# Mutations in a minibinder against a DUF371 protein

The target was a DUF371 domain-containing protein from Archaeoglobaceae.

Target sequence: MGKILEVISAYGHENIKATHKTTFEITKEKELTPRGDCIIGVRADKSIRDVNEELKQILRNAERVEVVLRLPDYGLEERLFGFGSKKMSFEDENDVVVRKSDFVCGRTLLIRASKAARDLSREFVELLKDRKTIIEMLVIVEK

Starting binder sequence: MEEAMRIVAGYPELRRMLRKIARRAEEQGNTAVLERLEKAAKIFDKSGDQEWLRRVFEHLSRLV

Backbone model:
């Protein structure tokens, strides 16, 4: 439908809760970080710093983008949207954070997002409680 | 797998899908698909969401 500008791949983890009301996060870290309830993927292949340059430009222009969270081994998806911001620095080496609020830090990919961790279906989250489950985050610009 | 079959026993379409996928996966030695079938069935047992399970089974059927 739209153009996929970025794909970030990560894995589940048995300690994922995904109950945070206002954010979700994907991280390159493997484990042992007491993450709290926003983590939905670990061992990511990319952090916010690693996203492609075309996407960074779109986000710096405060544009709206679509996101698909996908579990390819199960054929399941969750869809959401969010916005960029001029304030985004894309500096963090480990994390990507999506927020319902307007807050921007060095980890922030999207603000004013339509979903946070708590909004993902519990069936989706239960599948994420397995280190073998792959999760993909597709960032899409609509036409 | 016995538990997964018990869970879907009252749902004829889901039962047929599970049986077919599991038989093919067993013939192939595809333990990953068998594990995914069982996990999905157990989640369905708690949620009751038939359409969700059907979608997962349709996906897994393409892999065997």
């Amino acid at each position: 439908m739209g153009k996929i500008l970025e794909v970030i791949s990560a894995y589940g983890h048995e300690n994922i809760k995904a109950t945070h009301k206002t954010t979700f996060e994907i991280t390159k870290e493997k484990e042992l970080t007491p993450r709290g309830d926003c983590i939905i993927g670990v061992r990511a292949d990319k952090s916010i710093r690693d996203v492609n340059e075309e996407l960074k430009q779109i986000l710096r222009n405060a544009e709206r983008v679509e996101v698909v969270l996908r579990l390819p081994d199960y054929g399941l998806e969750e869809r959401l949207f969010g916005f960029g911001s001029k304030k985004m620095s894309f500096e963090d080496e480990n994390d990507v954070v999506v927020r319902k609020s307007d807050f921007v830090c060095g980890r922030t990919l999207l603000i004013r997002a339509s979903k946070a961790a708590r909004d993902l279906s519990r069936e989706f989250v239960e599948l994420l409680k397995d280190r073998k489950t792959i999760i993909e985050m597709l960032v899409i610009v609509e036409k | 797998m016995e538990e997964a079959m018990r869970i879907v026993a009252g749902y004829p379409e889901l039962r047929r899908m599970l049986r077919k996928i599991a038989r093919r996966a067993e013939e192939q030695g595809n333990t990953a698909v068998l594990e995914r079938l069982e996990k999905a069935a157990k989640i369905f047992d708690k949620s009751g969401d038939q359409e969700w399970l059907r979608r997962v089974f349709e996906h897994l059927s393409r892999l065997v």

All structures and changes in binding were predicted by a computer model, and none was measured in the laboratory.

## Binder helices 3 and 4

The first step, L60K in binder helix 4, made the starting design far less likely to bind, by the model. L60 had only grazed target D73, and the lysine variant could not be placed reliably on the target. So slight a contact did not explain the loss, although a charge in place of leucine may have disturbed the binder's own packing. The mutation was dropped.

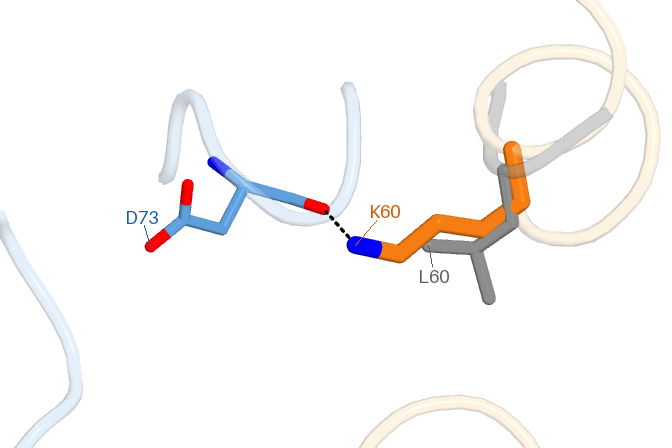
L60K is shown beside target D73, with the old side chain in gray, the new one in orange and the target in blue. Here and below, any dashes link polar atoms that lie close in one sampled model; the text counts only contacts that most of the models share.

H59W, one position earlier, left the predicted likelihood of binding about the same. Both histidine and tryptophan formed a hydrogen bond to the backbone of target P72 and lay against target Y74 and G75. Each has a flat ring system with an NH group, which probably let one stand in for the other. H59 was retained.

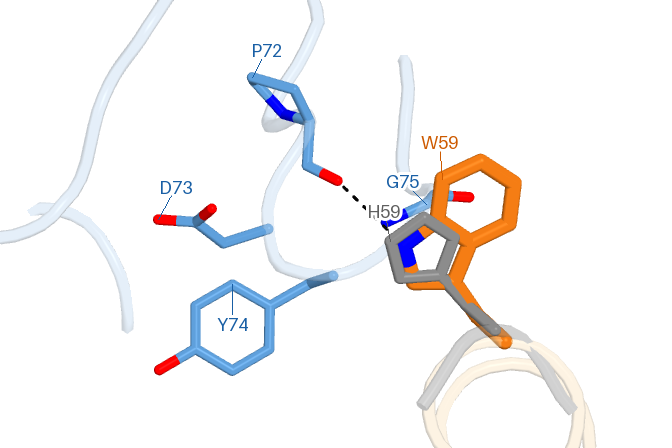
H59W is shown with target P72, D73, Y74 and G75.

With K39A in helix 3, the model found the design less likely to bind. Lysine had rested against target L127 and formed a salt bridge with target D130, a pairing that suits its long hydrocarbon stem and positive tip. Alanine lost the salt bridge and merely brushed target Y74 and L127, apparently being too short for either role. K39 stayed.

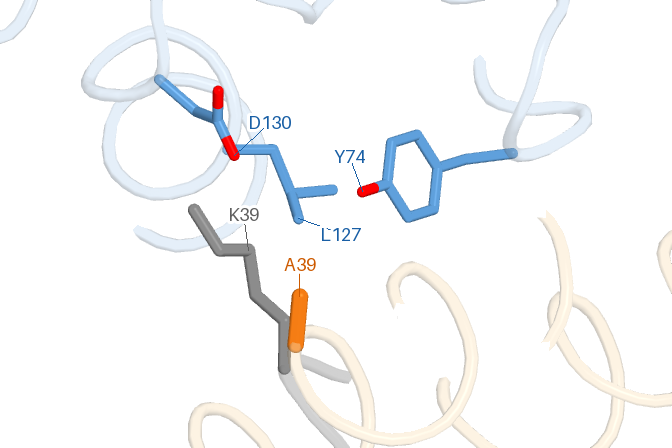
K39A is shown with target Y74, L127 and D130.

E35I, a turn earlier in the same helix, made the design about as likely to bind as before, according to the model. Glutamate had formed a salt bridge with target K132, whereas isoleucine made no consistent contact with the target. The bridge therefore seemed to contribute little, as is common for charge pairs exposed to water. The mutation was not carried forward.

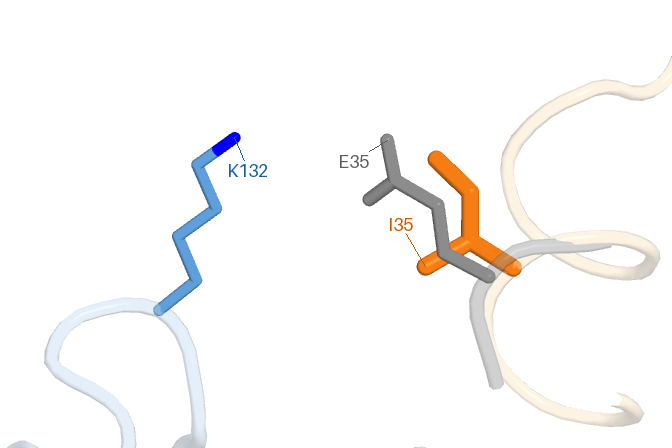
E35I is shown beside target K132.

The next step, K39H, lowered the modelled likelihood of binding. Histidine touched target L127 and D130 and formed hydrogen bonds to target Y74 and D130, but the salt bridge was gone. Histidine is mostly uncharged at neutral pH, so this result and the alanine result together suggested that a positive charge near D130 mattered. The starting sequence remained the best design so far.

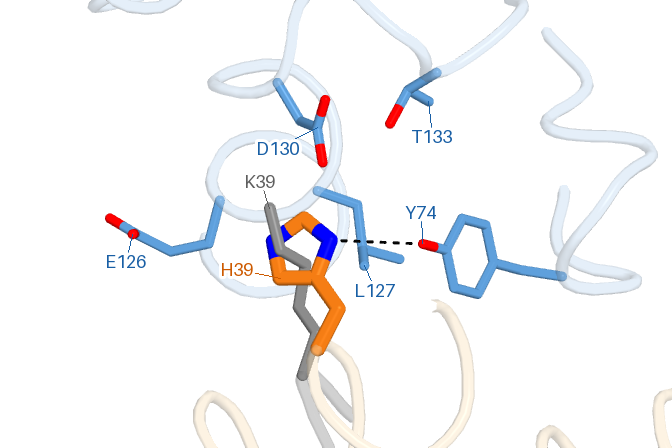
K39H is shown with target Y74, E126, L127, D130 and T133.

I43Y, further along helix 3, left the design far less likely to bind in the model's estimate. Isoleucine had nestled against E123, E126 and L127 on a target helix. With tyrosine, the model found no dependable arrangement of the two proteins, so new contacts could not be read. The larger ring may have been too bulky where the helices met, and I43 was kept.

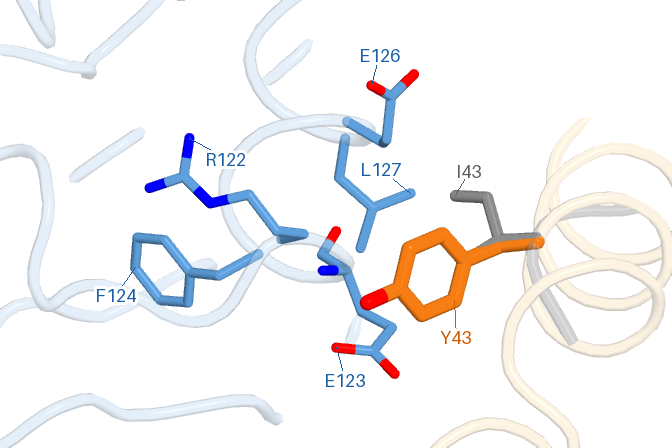
I43Y, laid onto the earlier design's pose, is shown with target R122, E123, F124, E126 and L127.

The model judged W52H, in helix 4, far less likely to bind. Tryptophan had lain against target L76 and E123, while the histidine variant had no well-defined position on the target. A smaller, more polar ring was probably a poor partner for the hydrophobic side chain of L76. The mutation was discarded.

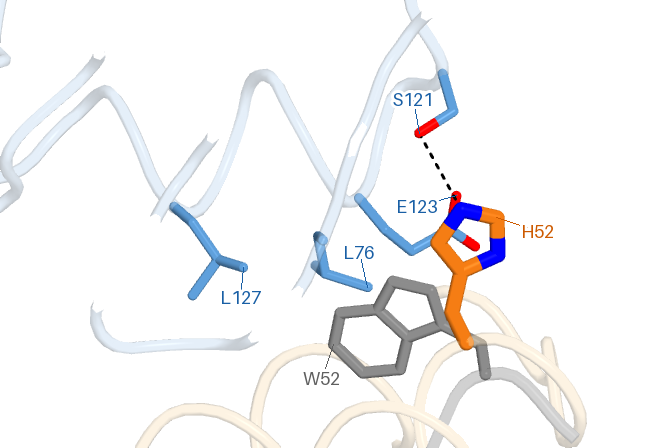
W52H is shown with target L76, S121, E123 and L127.

W52V at the same site made binding less likely by the model, though the drop was smaller than with histidine. Valine kept the contact with target L76 but lost the one with target E123. A new salt bridge between binder K46 and target E126 did not make up the difference. Nonpolar character seemed to preserve part of this position's role, but valine probably lacked the reach to fill it, and the starting design was retained.

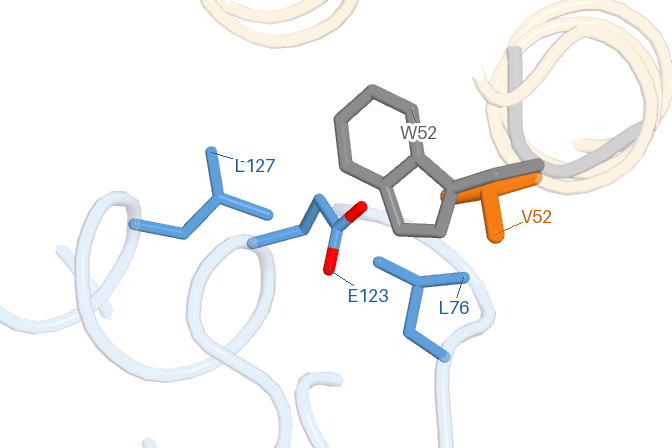
W52V is shown with target L76, E123 and L127.

## Binder residues facing target E123 and D73

D49N, in the binder loop between helices 3 and 4, made the design more likely to bind, by the model. Aspartate had held a negative charge close to the likewise negative target E123. Asparagine, similar in size but neutral, formed a hydrogen bond to that residue. The gain probably came from exchanging a repulsion for an attraction with little change in shape. This variant became the best design so far, and subsequent steps carried D49N.

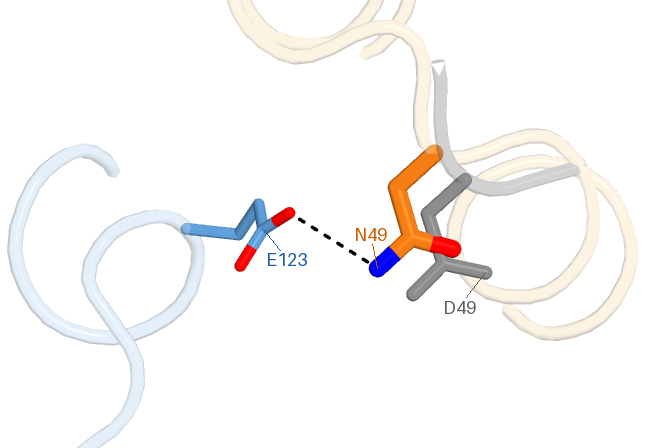
D49N is shown beside target E123.

On that background, R36D in helix 3 made predicted binding far less likely. Arginine had leaned on target D73 and Y74 and formed a salt bridge with D73. The model could not settle on a complex for the aspartate variant. Reversing the charge presumably set two acidic groups against each other, while the shorter side chain would also have offered Y74 less surface. R36 was kept.

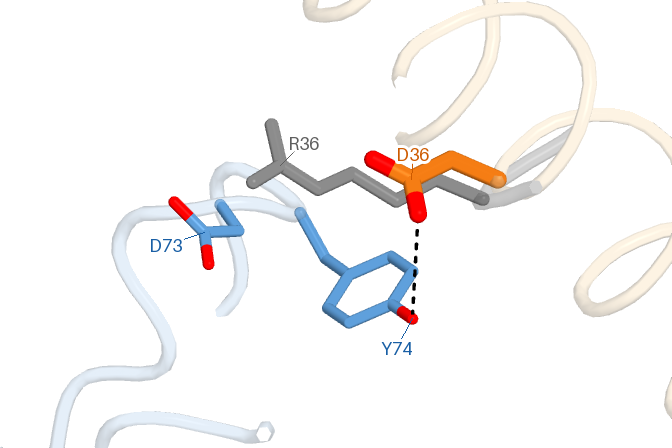
R36D is shown with target D73 and Y74.

## The target's P72 to L76 segment and E123 to L127 helix

H59W, now combined with D49N, was about as likely to bind as the best design so far, in the model's view. Tryptophan again preserved the hydrogen bond to the backbone of target P72 and the contacts with target Y74 and G75. Elsewhere, a hydrogen bond between binder S47 and target E123 disappeared without an evident net cost. Histidine stayed in place.

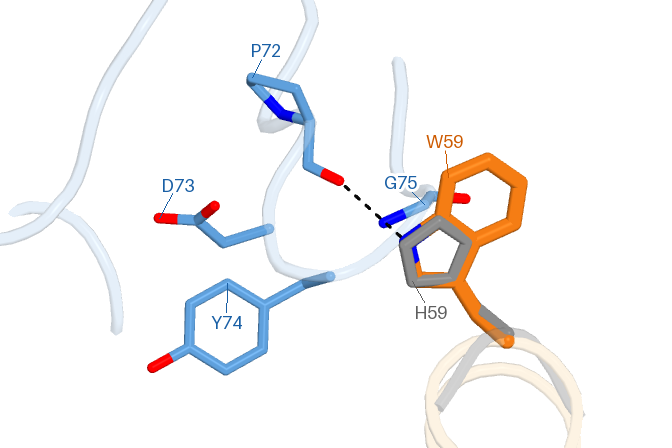
H59W is shown among target P72, D73, Y74 and G75.

Adding I43Y to the D49N design made it far less likely to bind, according to the model. As before, isoleucine had sat against target E123, E126 and L127, and the tyrosine variant could not be positioned with any certainty. Removing the repulsion near E123 had evidently not made this site more tolerant of a large ring. The mutation was again dropped.

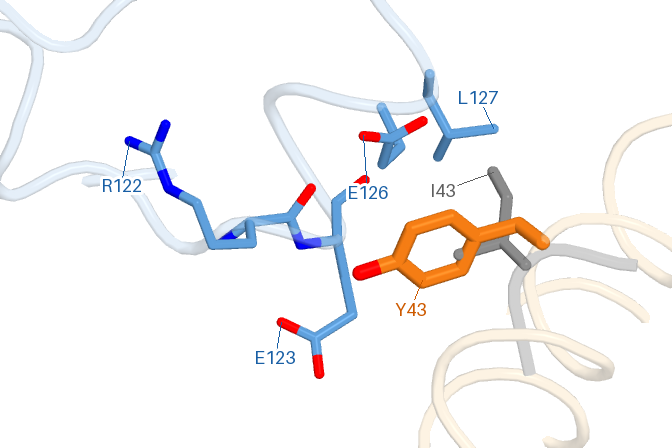
I43Y is shown with target R122, E123, E126 and L127.

H59L sharply reduced the predicted likelihood of binding. Histidine had bonded to the backbone of target P72 and covered target Y74 and G75, whereas leucine yielded no trustworthy complex. A leucine side chain cannot donate a hydrogen bond, and it is branched where histidine and tryptophan are flat. Either difference could have caused the loss, and H59 was retained.

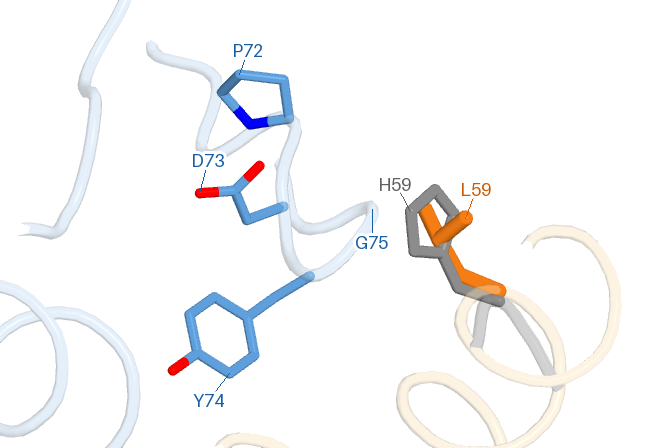
H59L is shown with target P72, D73, Y74 and G75.

With I43M, the model rated the design far less likely to bind. Methionine still touched target E123, E126 and L127, but its neighbors were affected. Binder K39 lost its packing against target D130, and binder S47 lost both its hydrogen bond and its packing with target E123. Taken with the tyrosine results, this suggested that compact isoleucine let the helices sit together in a way that longer side chains did not. The mutation was set aside.

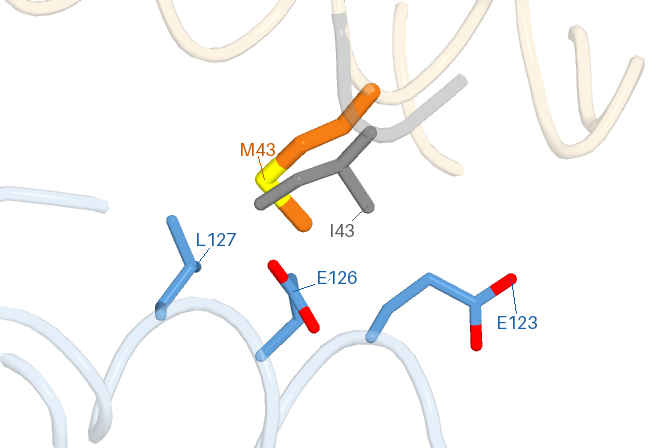
I43M is shown with target E123, E126 and L127.

H59K gave a design far less likely to bind, by the model. Lysine stayed in contact with target Y74 and G75 but did not form the hydrogen bond to the backbone of target P72. The bond between binder S47 and target E123 also vanished, although H59W had lost it without a similar penalty. The likelier cause was therefore the absence of a rigid ring holding a donor toward P72. The D49N variant remained the best design so far.

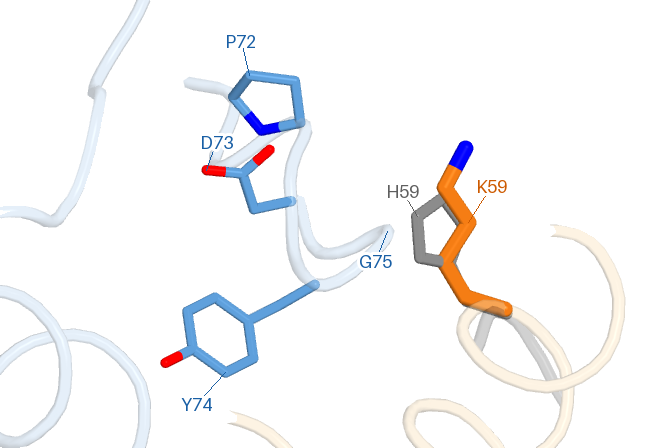
H59K is shown with target P72, D73, Y74 and G75.

W52F made the design more likely to bind in the model's assessment. Phenylalanine touched target L76, E123 and L127, just as tryptophan had in the D49N design. New packing appeared around it: binder N49 met target E123, binder R55 met target L76, and binder V56 met target Y74. The smaller ring may have let these neighbors settle closer, while offering more reach than valine and none of histidine's polarity. The mutation was kept.

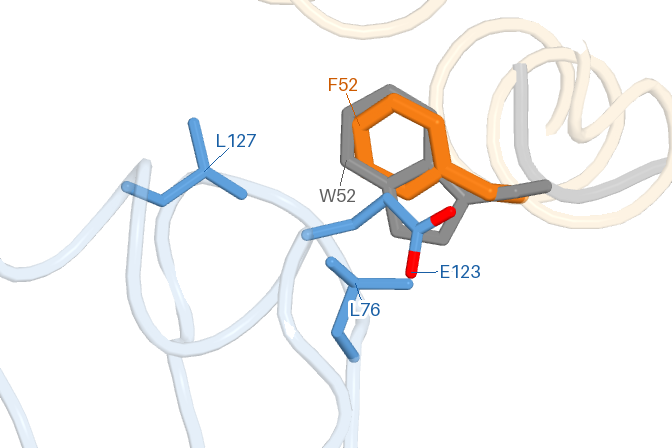
W52F is shown with target L76, E123 and L127.

## The complete interface

The best design overall was D49N+W52F. By the model, it was far more likely to bind than the starting design, and its interface was predicted with confidence.

Final binder sequence: MEEAMRIVAGYPELRRMLRKIARRAEEQGNTAVLERLEKAAKIFDKSGNQEFLRRVFEHLSRLV

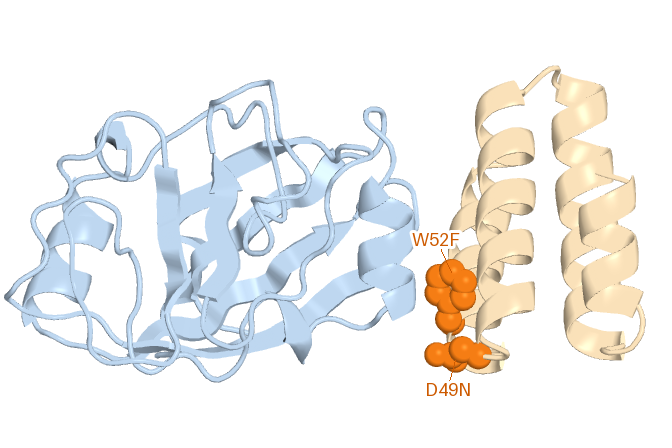
The whole final complex is shown with the target in pale blue, the binder in pale orange and the side chains changed by D49N+W52F as orange spheres.

The predictions favored a binder that complemented the target's acidic residues. This meant long, positive side chains at binder positions 36 and 39, with arginine facing target D73 and lysine facing target D130. At binder position 49, neutral asparagine, able to donate a hydrogen bond to target E123, was preferred to aspartate. The salt bridge from binder E35 to target K132 appeared dispensable.

At the packing positions, the predictions favored particular shapes. Binder position 43 did best with compact isoleucine against the target helix, and position 52 with a medium-sized nonpolar ring against target L76, E123 and L127. Position 59 called for a ring bearing an NH group, histidine or tryptophan, to reach the backbone of target P72. Binder S47, R55 and V56 also made contacts, but their preferences were not tested.

The binder changes to avoid, according to the predictions, were acidic side chains at 36 or 49, loss of the positive charge at 39, longer or bulkier residues at 43, small or polar residues at 52, loss of the ring at 59, and lysine in place of L60.